# Reading mutations in a minibinder for an anti-sigma factor antagonist

The target, an anti-sigma factor antagonist: MSQGPRRLLRLETVDGVTVVSFVDTKIVTEEQIQEVGEQLYSLVEDEGHKSLLLNFGNVQYLSSAALGKLINLKKKVAAVKGKLKLCCIHPDLLEVFRITRLDQVFEIYPEEQTALDKF

The starting binder, 77 residues long: DEEEELYRLREELKRSFTLLIRLYEKYLGDPEDVEELRKDKESLMERFDRNPDKEFFQKVLDYIQFIIAYIREEYQQ

Folding the sequences together gives this model.
């Protein structure tokens, strides 16, 4: 009967890969960003997932504050010799990633299946 | 006014991107990658002058400023 925190992630396992989707279309408040980060970190640190695919198909807006959580997640996945990939980033946001070179920091694919094929 | 806001955004974007390139060169970059960044800054500023989309360029600026802060914290102590 515990009242857990709100679930901000949807999870699906596909051929050993944990596919993570986001419930909210905008991740903007400090509270949302902190909670999303904690739930993502728990997948690696507490639940032992090592192959993560983050699907941003539902995300219309991702504030720059959330980038810290993603970079930290990348570090945590690397610490367990795992794989982190991103997919389905909206074209406007992907262009910002390219300009700022975040597309060289993260392995990004246009579609979920394409990313899955490369694990 | 709108023209003054765009001017300030343009100057801040230029300054921030220049700083990002210097930090990247100092801590992270291969010389070829740095030269590509300089060309990309030039192209971005030309794009701004051709079509100053305030919302888009503010997002680019916000991301650049985050990355500057991140590099400084990670590599400068």
């Amino acid at each position: 009967m515990s009242q857990g925190p709100r679930r901000l992630l949807r999870l699906e396992t596909v051929d050993g890969v944990t596919v993570v989707s986001f419930v909210d279309t905008k991740i903007v408040t400090e509270e949302q960003i902190q909670e999303v980060g904690e739930q993502l970190y728990s997948l690696v640190e507490d639940e032992g997932h090592k192959s993560l695919l983050l699907n941003f198909g539902n995300v219309q807006y991702l504030s720059s504050a959330a980038l810290g959580k993603l970079i930290n997640l990348k570090k945590k996945v690397a610490a367990v010799k795992g794989k982190l990939k991103l997919c389905c980033i909206h074209p406007d946001l992907l262009e910002v990633f390219r300009i700022t070179r975040l597309d060289q920091v993260f392995e990004i694919y246009p579609e979920e299946q394409t990313a899955l094929d490369k694990f | 006014d709108e023209e003054e806001e765009l001017y300030r955004l343009r100057e801040e974007l230029k300054r921030s991107f220049t700083l990002l390139i210097r930090l990247y060169e100092k801590y992270l970059g291969d010389p070829e990658d740095v030269e590509e960044l300089r060309k990309d800054k030039e192209s971005l500023m030309e794009r701004f002058d051709r079509n100053p989309d305030k919302e888009f360029f503010q997002k680019v600026l916000d991301y650049i400023q985050f990355i500057i802060a991140y590099i400084r914290e990670e590599y400068q102590q």

The target site is a largely helical, hydrophobic surface including Leu67, Ile71, Leu93, Val96, Phe97, Ile99 and Leu102, bordered by charged Lys75, Glu95 and Arg101. The binder lays its third helix across this surface, while its second helix reaches the target's Glu95, Ile99 and Arg101.

All structures and binding outcomes here are computed rather than measured. Each step mutates the reference, meaning the best design so far.

## Step 1: I67V

Problem: Does I67V undermine what the starting design already does well?

Solution: No, it builds on it, improving predicted binding. In binder helix 3, Ile67 touches target Thr100 and Leu102; valine, one carbon smaller, keeps only Leu102. Elsewhere, binder Tyr24 gains a hydrogen bond to target Gln104, and binder Phe56 leaves target Ile99. The smaller side chain may let the binder settle differently. I67V is carried forward.

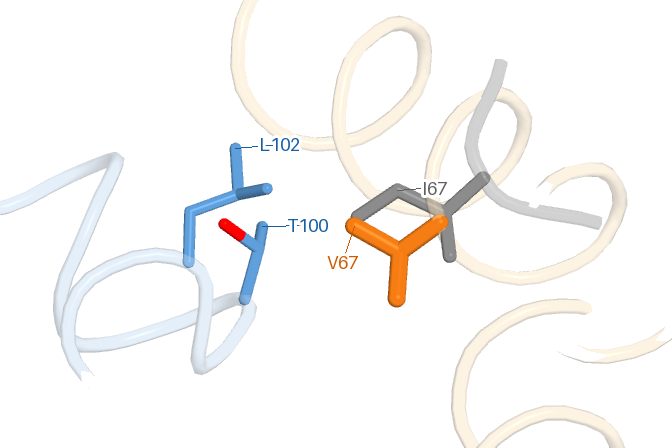
I67V beside target Thr100 and Leu102, with the old side chain gray, the new one orange and target residues blue. Each close-up shows one of several predicted models, with close polar atoms joined by dashes; only those that persist from model to model count as bonds in the text.

## Step 2: E36K+F56L

Problem: Does the E36K+F56L variant still hold onto the target as well as before?

Solution: No, its predicted hold is far weaker. Position 36, in binder helix 2, only grazes target Arg101 with either charge. In helix 3, Phe56 rests against target Glu95 and Val96, whereas leucine just brushes Val96. Lost packing and added positive charge could both contribute.

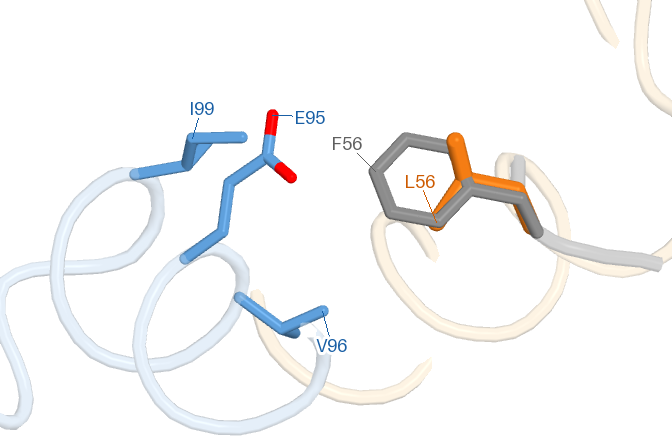
F56L with target Glu95, Val96 and Ile99.

## Step 3: F17I+Y63K

Problem: Would you expect F17I+Y63K to loosen this binder's hold?

Solution: Yes, the predicted hold loosens greatly. In the reference, Phe17 of helix 1 touches target Ile99, and Tyr63 of helix 3 nestles among target Leu67, Leu93, Val96, Phe97 and Leu102. Burying a charge there is probably costly, but the variant cannot be placed reliably, so its contacts are unknown.

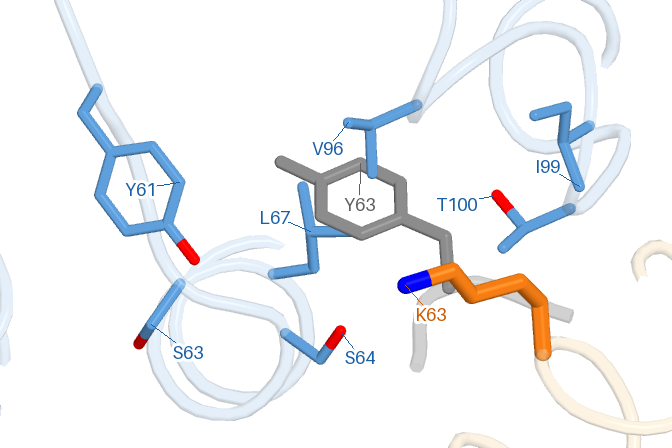
Y63K with target Leu67, Val96, Ile99 and Thr100.

## Step 4: K59Y+F66L

Problem: Does K59Y+F66L reduce the binder's affinity for the target?

Solution: Yes, predicted affinity decreases. In binder helix 3, Tyr59 keeps lysine's contact with target Tyr61 and adds Leu62, Leu93 and Val96, with a hydrogen bond to the Leu62 backbone. Binder Leu66 retains phenylalanine's partners. However, binder Phe56 loses target Glu95, and binder Val60 loses target Val96 and Ile99, so new contacts may come at their neighbors' expense.

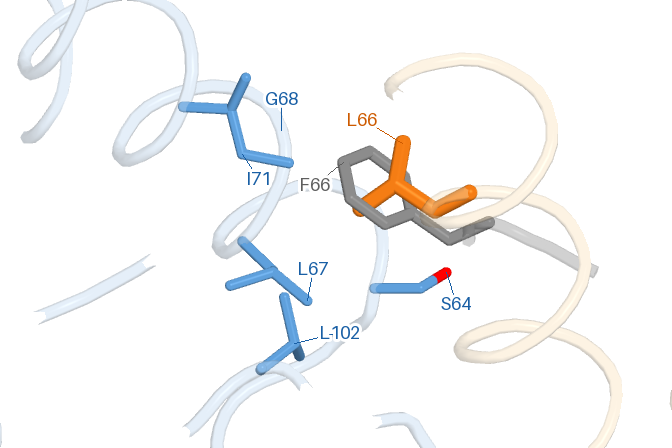
F66L with target Leu67, Gly68 and Ile71.

## Step 5: Y24F+R47E

Problem: Does Y24F+R47E undermine what the reference does well?

Solution: Yes, it severely undermines predicted binding. In binder helix 1, Phe24 lacks the hydroxyl for bonding to target Gln104 and leans on Arg101. In helix 2, Glu47 gives up arginine's salt bridge to target Glu95 and finds no lasting partner. This pair alone cannot tell us which loss matters.

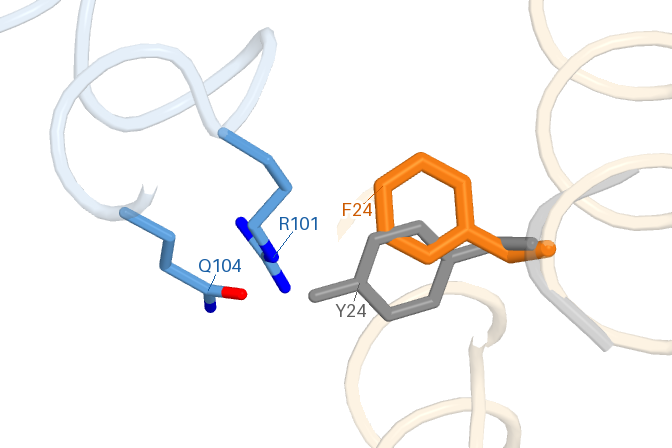
Y24F with target Arg101 and Gln104.

## Step 6: F17W+Y63W

Problem: Does the F17W+Y63W variant hold on as well as the reference?

Solution: No, it is predicted to hold on far less well. Binder Trp17 still touches target Ile99. Binder Trp63 keeps tyrosine's contacts, including the hydrogen bond to the target's Leu62 backbone, and adds packing against that residue. The contacts do not explain the drop.

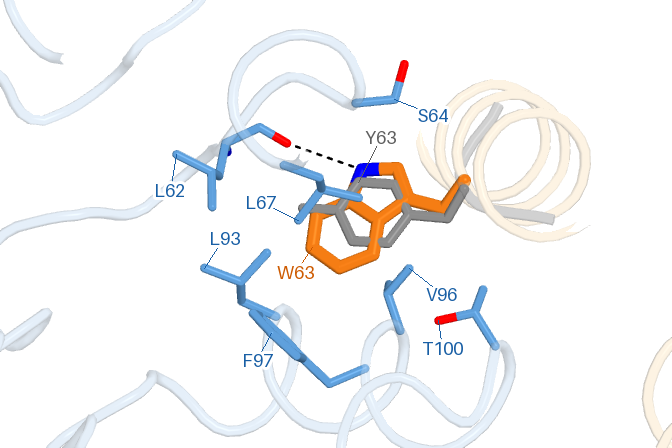
Y63W with target Leu62, Leu67, Val96 and Phe97.

## Step 7: Y63W

Problem: Would you expect Y63W alone to loosen the hold?

Solution: Yes, the modelled hold loosens. Binder Trp63 covers tyrosine's hydrophobic patch and also presses on target Leu62, but here lacks the backbone hydrogen bond. The larger ring may fit imperfectly in this setting. The milder decline suggests that F17W added to the cost in step 6.

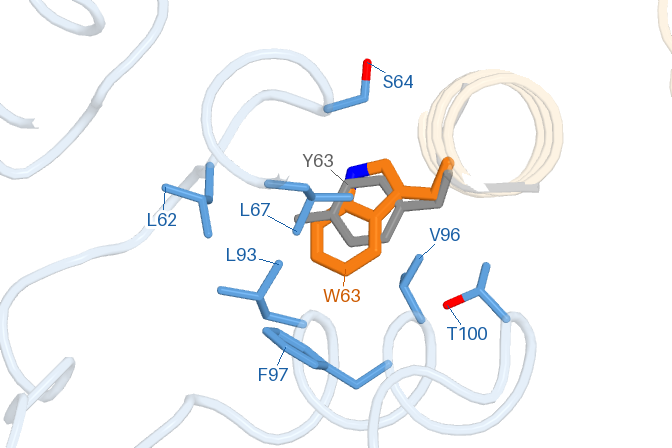
Y63W with target Leu62, Ser64, Leu93 and Val96.

## Step 8: D40Y

Problem: Does D40Y reduce the binder's affinity?

Solution: Yes, computed affinity falls sharply. Asp40, in binder helix 2, forms a salt bridge with target Arg101, while neutral tyrosine merely lies against it. Binder Glu36 picks up a bridge to that arginine, but apparently cannot replace an acid at position 40.

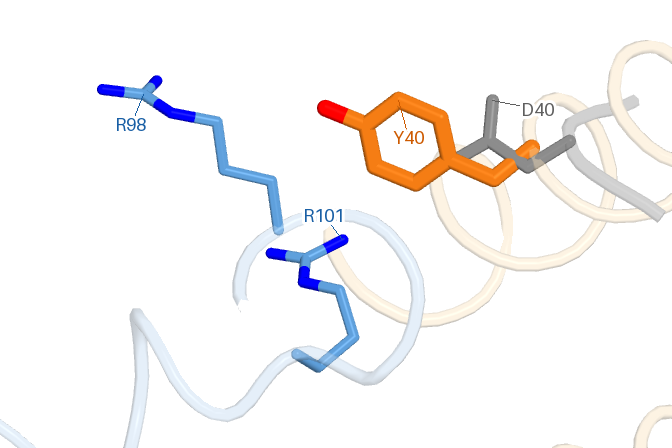
D40Y with target Arg98 and Arg101.

## Step 9: F56Y+F66Y

Problem: Does F56Y+F66Y undermine the reference's strengths?

Solution: Yes, predicted binding suffers greatly. Each helix 3 ring gains a hydroxyl. Binder Tyr56 only skims target Glu95 and Val96, where phenylalanine packs, and binder Tyr66 shifts from target Ile71 toward Ser64 and Ala65. Binder Val60 also loses target Ile99. A polar tip may be hard to accommodate at either site.

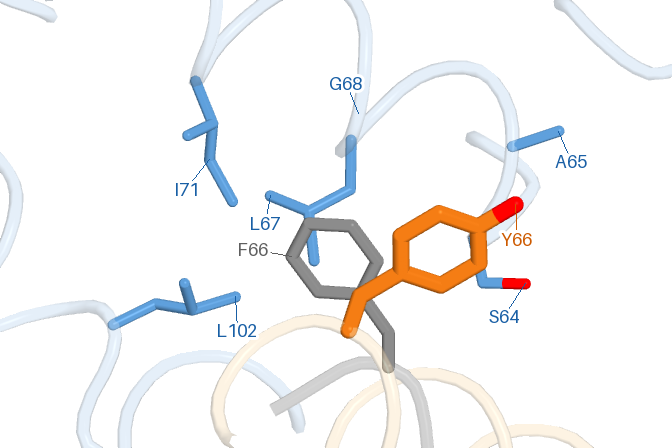
F66Y with target Ser64, Ala65, Leu67, Gly68 and Ile71.

## Step 10: F66D+Y70K

Problem: Does the F66D+Y70K variant still hold on as well?

Solution: No, its expected hold is much weaker. Binder Phe66 and Tyr70, a turn apart on helix 3, together cover target Leu67, Gly68 and Ile71. Charged replacements probably suit this nonpolar patch poorly, though no dependable bound arrangement emerges to confirm it.

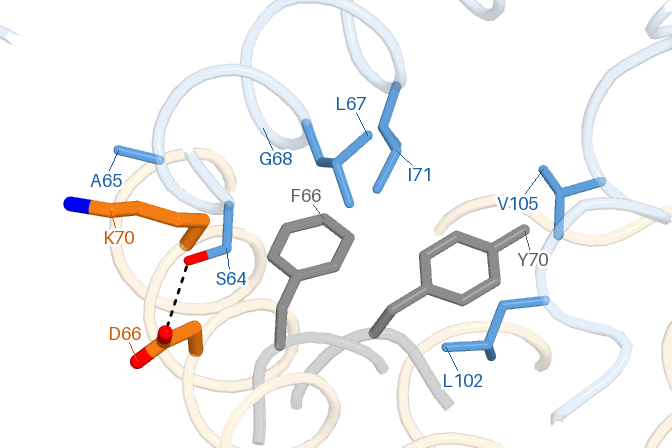
F66D+Y70K with target Leu67, Gly68 and Ile71.

## Step 11: Y63M+E74L

Problem: Would you expect Y63M+E74L to loosen the binder's grip?

Solution: Yes, the predicted grip loosens markedly. Binder Met63 loses target Leu93, Phe97 and Leu102, along with the Leu62 backbone bond. Farther along helix 3, Leu74 cannot make glutamate's salt bridge to target Lys75. Either the thinner packing or the missing polar links could be responsible.

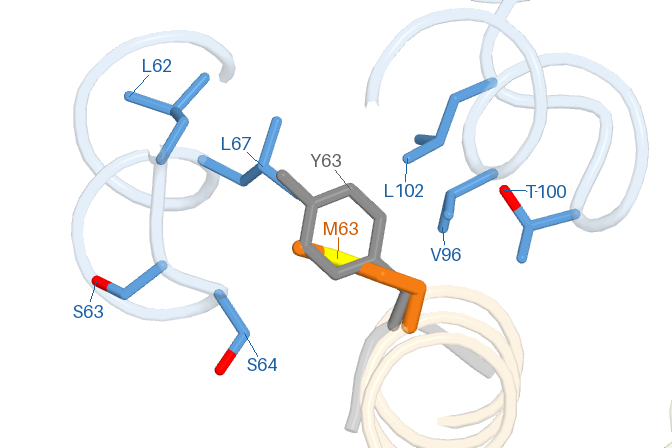
Y63M with target Leu62, Leu67, Val96 and Thr100.

## Step 12: Y24F

Problem: Does Y24F alone reduce affinity?

Solution: No, predicted affinity seems steady. Binder position 24 again trades its hydrogen bond with target Gln104 for packing against Arg101. The hydroxyl thus looks dispensable, which points to R47E as the likelier cause of the loss in step 5. With no clear gain, the reference keeps Tyr24.

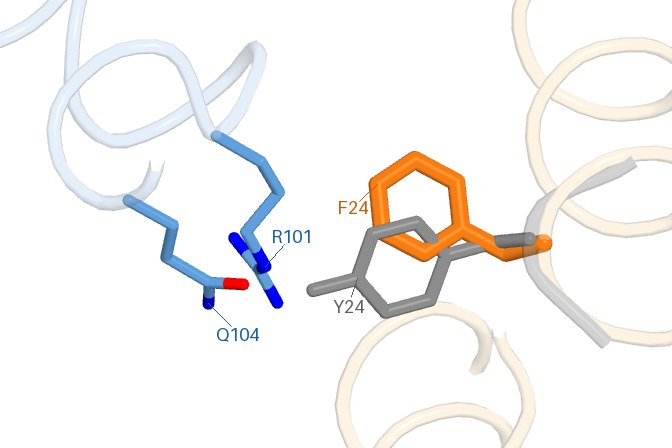
Y24F beside target Arg101 and Gln104.

## Step 13: Y70W

Problem: Does Y70W undermine what the reference does well?

Solution: No, it keeps pace in the prediction. Binder Trp70 preserves tyrosine's contact with target Ile71 and also reaches Val105. There seems to be room for a larger ring but little reward, and the reference retains Tyr70.

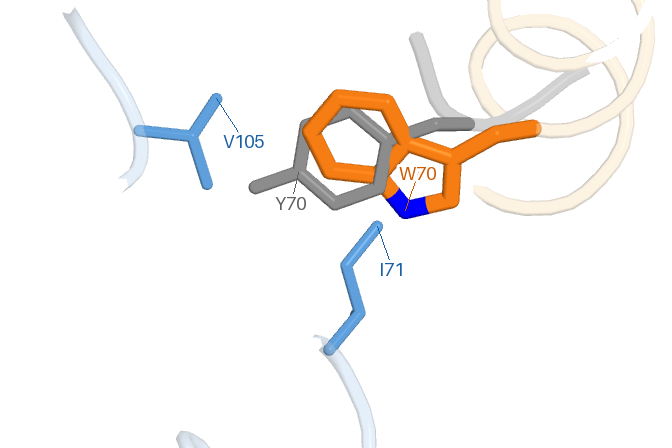
Y70W with target Ile71 and Val105.

## Step 14: Y63H+Y70K

Problem: Does the Y63H+Y70K variant hold on as well as before?

Solution: No, its computed hold is far poorer. Binder His63, smaller and more polar than tyrosine, retains only target Leu67, Val96 and Thr100. Binder Lys70 hardly reaches target Ile71, and the salt bridge from binder Glu74 to target Lys75 disappears. Reduced hydrophobic coverage at both positions is a plausible cause.

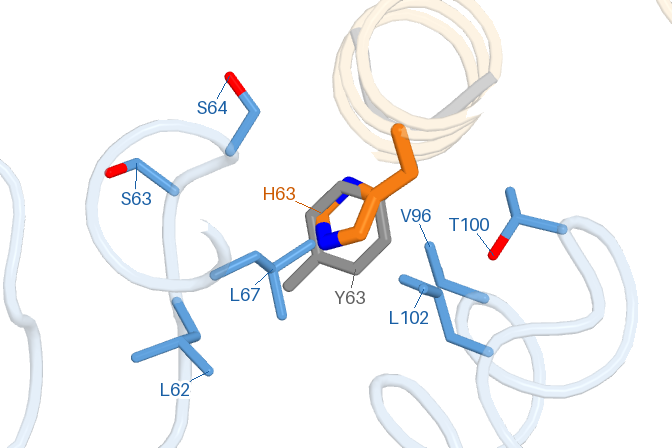
Y63H with target Leu67, Val96 and Thr100.

## Step 15: D40K

Problem: Would you expect D40K to loosen the hold?

Solution: Yes, it is predicted to loosen. Binder Lys40 gains a hydrogen bond to the target's Arg98 backbone, but puts a positive charge beside Arg101 in place of a salt bridge. Together with D40Y, this suggests that the position prefers an acid.

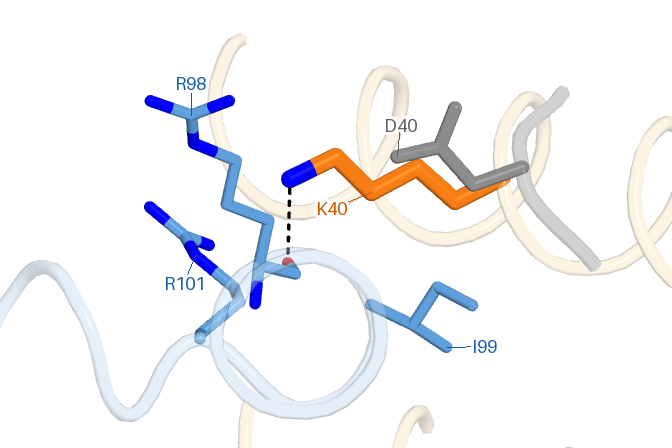
D40K with target Arg98, Ile99 and Arg101.

## Step 16: F17Y+E74D

Problem: Does F17Y+E74D reduce the binder's affinity?

Solution: Yes, modelled affinity drops steeply. Binder Tyr17 stays against target Ile99 and adds a hydrogen bond to its backbone, while the shorter binder Asp74 loses the bridge to target Lys75. The new bond may not repay that loss or the cost of stripping water from the hydroxyl.

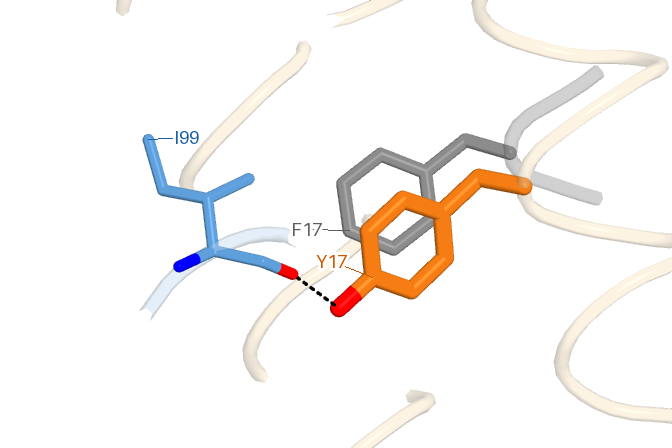
F17Y with target Ile99.

## Step 17: Y63K

Problem: Does Y63K alone undermine the reference?

Solution: Yes, it badly undermines predicted binding. Binder Lys63 still bonds to the target's Leu62 backbone, but loses Ser64, Leu93 and Phe97. The hydrogen bond appears insufficient when a slender, charged chain replaces a ring in this hydrophobic pocket.

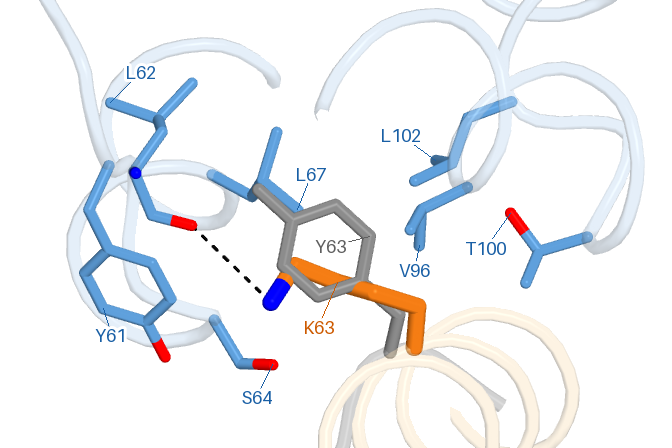
Y63K with target Leu62, Leu67, Val96 and Leu102.

## Step 18: L20W+K59Q

Problem: Does the L20W+K59Q variant still hold onto the target as well?

Solution: Yes, and it is predicted to hold even better. In binder helix 1, Leu20 has no persistent contact, whereas tryptophan reaches target Thr100 and Arg101 and hydrogen-bonds to the Ile99 backbone. In helix 3, Gln59 keeps target Tyr61 and adds a bond to the Leu62 backbone. These gains seem to outweigh packing lost by binder Phe56 and Val60, though neither mutation can be credited alone. Both join I67V in the reference.

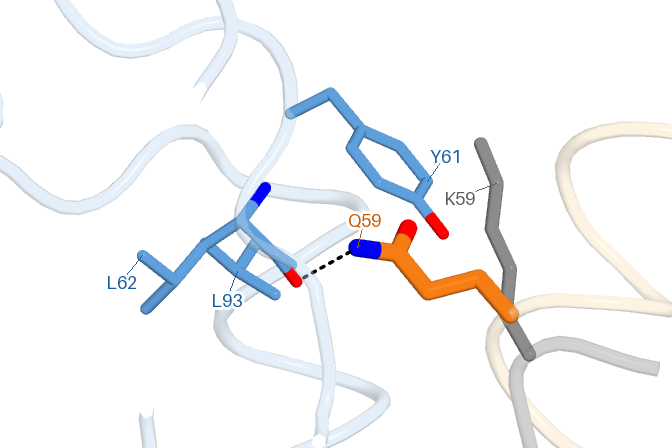
K59Q with target Tyr61, Leu62 and Leu93.

## Step 19: E42K+Y63W

Problem: Would you expect E42K+Y63W to loosen the new reference's hold?

Solution: No, it tightens the predicted hold. Position 42, in binder helix 2, has no stable target contact before or after. Binder Trp63 keeps the backbone bond and adds packing with target Leu62 and Thr100. Binder Glu55 now touches target Tyr61, and binder Asp62 hydrogen-bonds to target Ser64, while binder Arg47 and Phe56 leave target Glu95 and Val96, respectively.

Since Y63W alone fares worse in step 7, its effect may depend on binder Trp20 and Gln59, or E42K may help indirectly. Both mutations are kept.

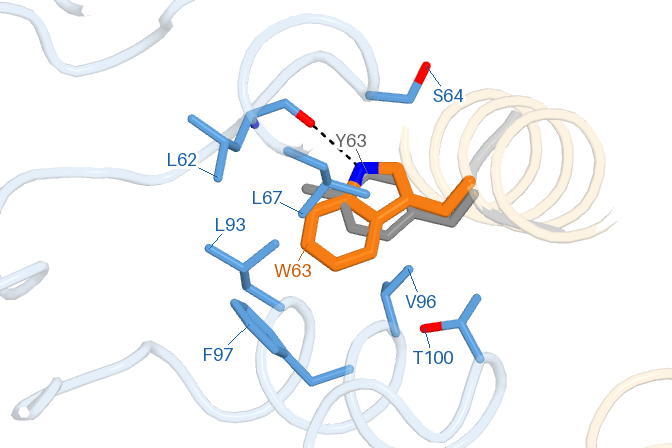
Y63W with target Leu62, Ser64, Phe97 and Thr100.

## The resulting design

The best design carries L20W+E42K+K59Q+Y63W+I67V. It is predicted to bind far better than the start, with a confidently modelled interface.

Its sequence: DEEEELYRLREELKRSFTLWIRLYEKYLGDPEDVEELRKDKKSLMERFDRNPDKEFFQQVLDWIQFVIAYIREEYQQ

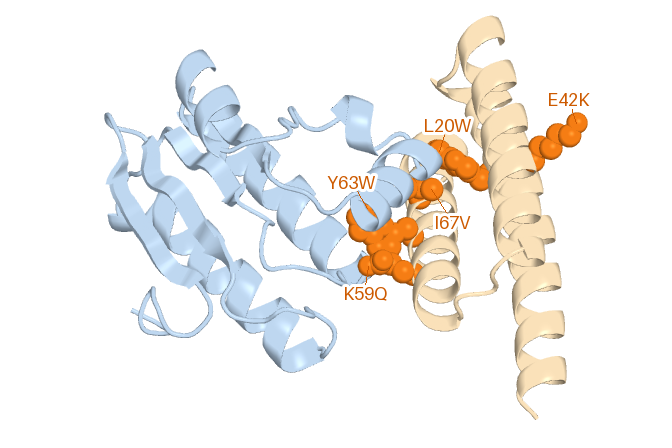
The final complex, with the target pale blue, the binder pale orange and side chains that differ from the start as orange spheres.

## What this target wants from a binder

The predictions favor a large aromatic at binder position 63, filling the pocket of target Leu67, Leu93, Val96, Phe97 and Leu102 while bonding to the Leu62 backbone. Tyrosine serves, and tryptophan is favored only alongside L20W, K59Q and E42K. Around it, they favor binder Phe17, Phe56 and Phe66, although these are only changed in pairs, a compact Val67, and tyrosine or tryptophan at 70.

At the rim, they favor binder Asp40 facing target Arg101, and probably binder Arg47 near target Glu95 or Asp92, its final partner. Binder Trp20 and Gln59 are favored together, each bonding to the target's backbone, while position 24 accepts tyrosine or phenylalanine.

They argue against lysine at binder position 63 and against losing the acid at 40. Less directly, paired mutations warn against smaller residues at 63, charges at 66 and 70, added hydroxyls on the interface phenylalanines, and replacing binder Glu74.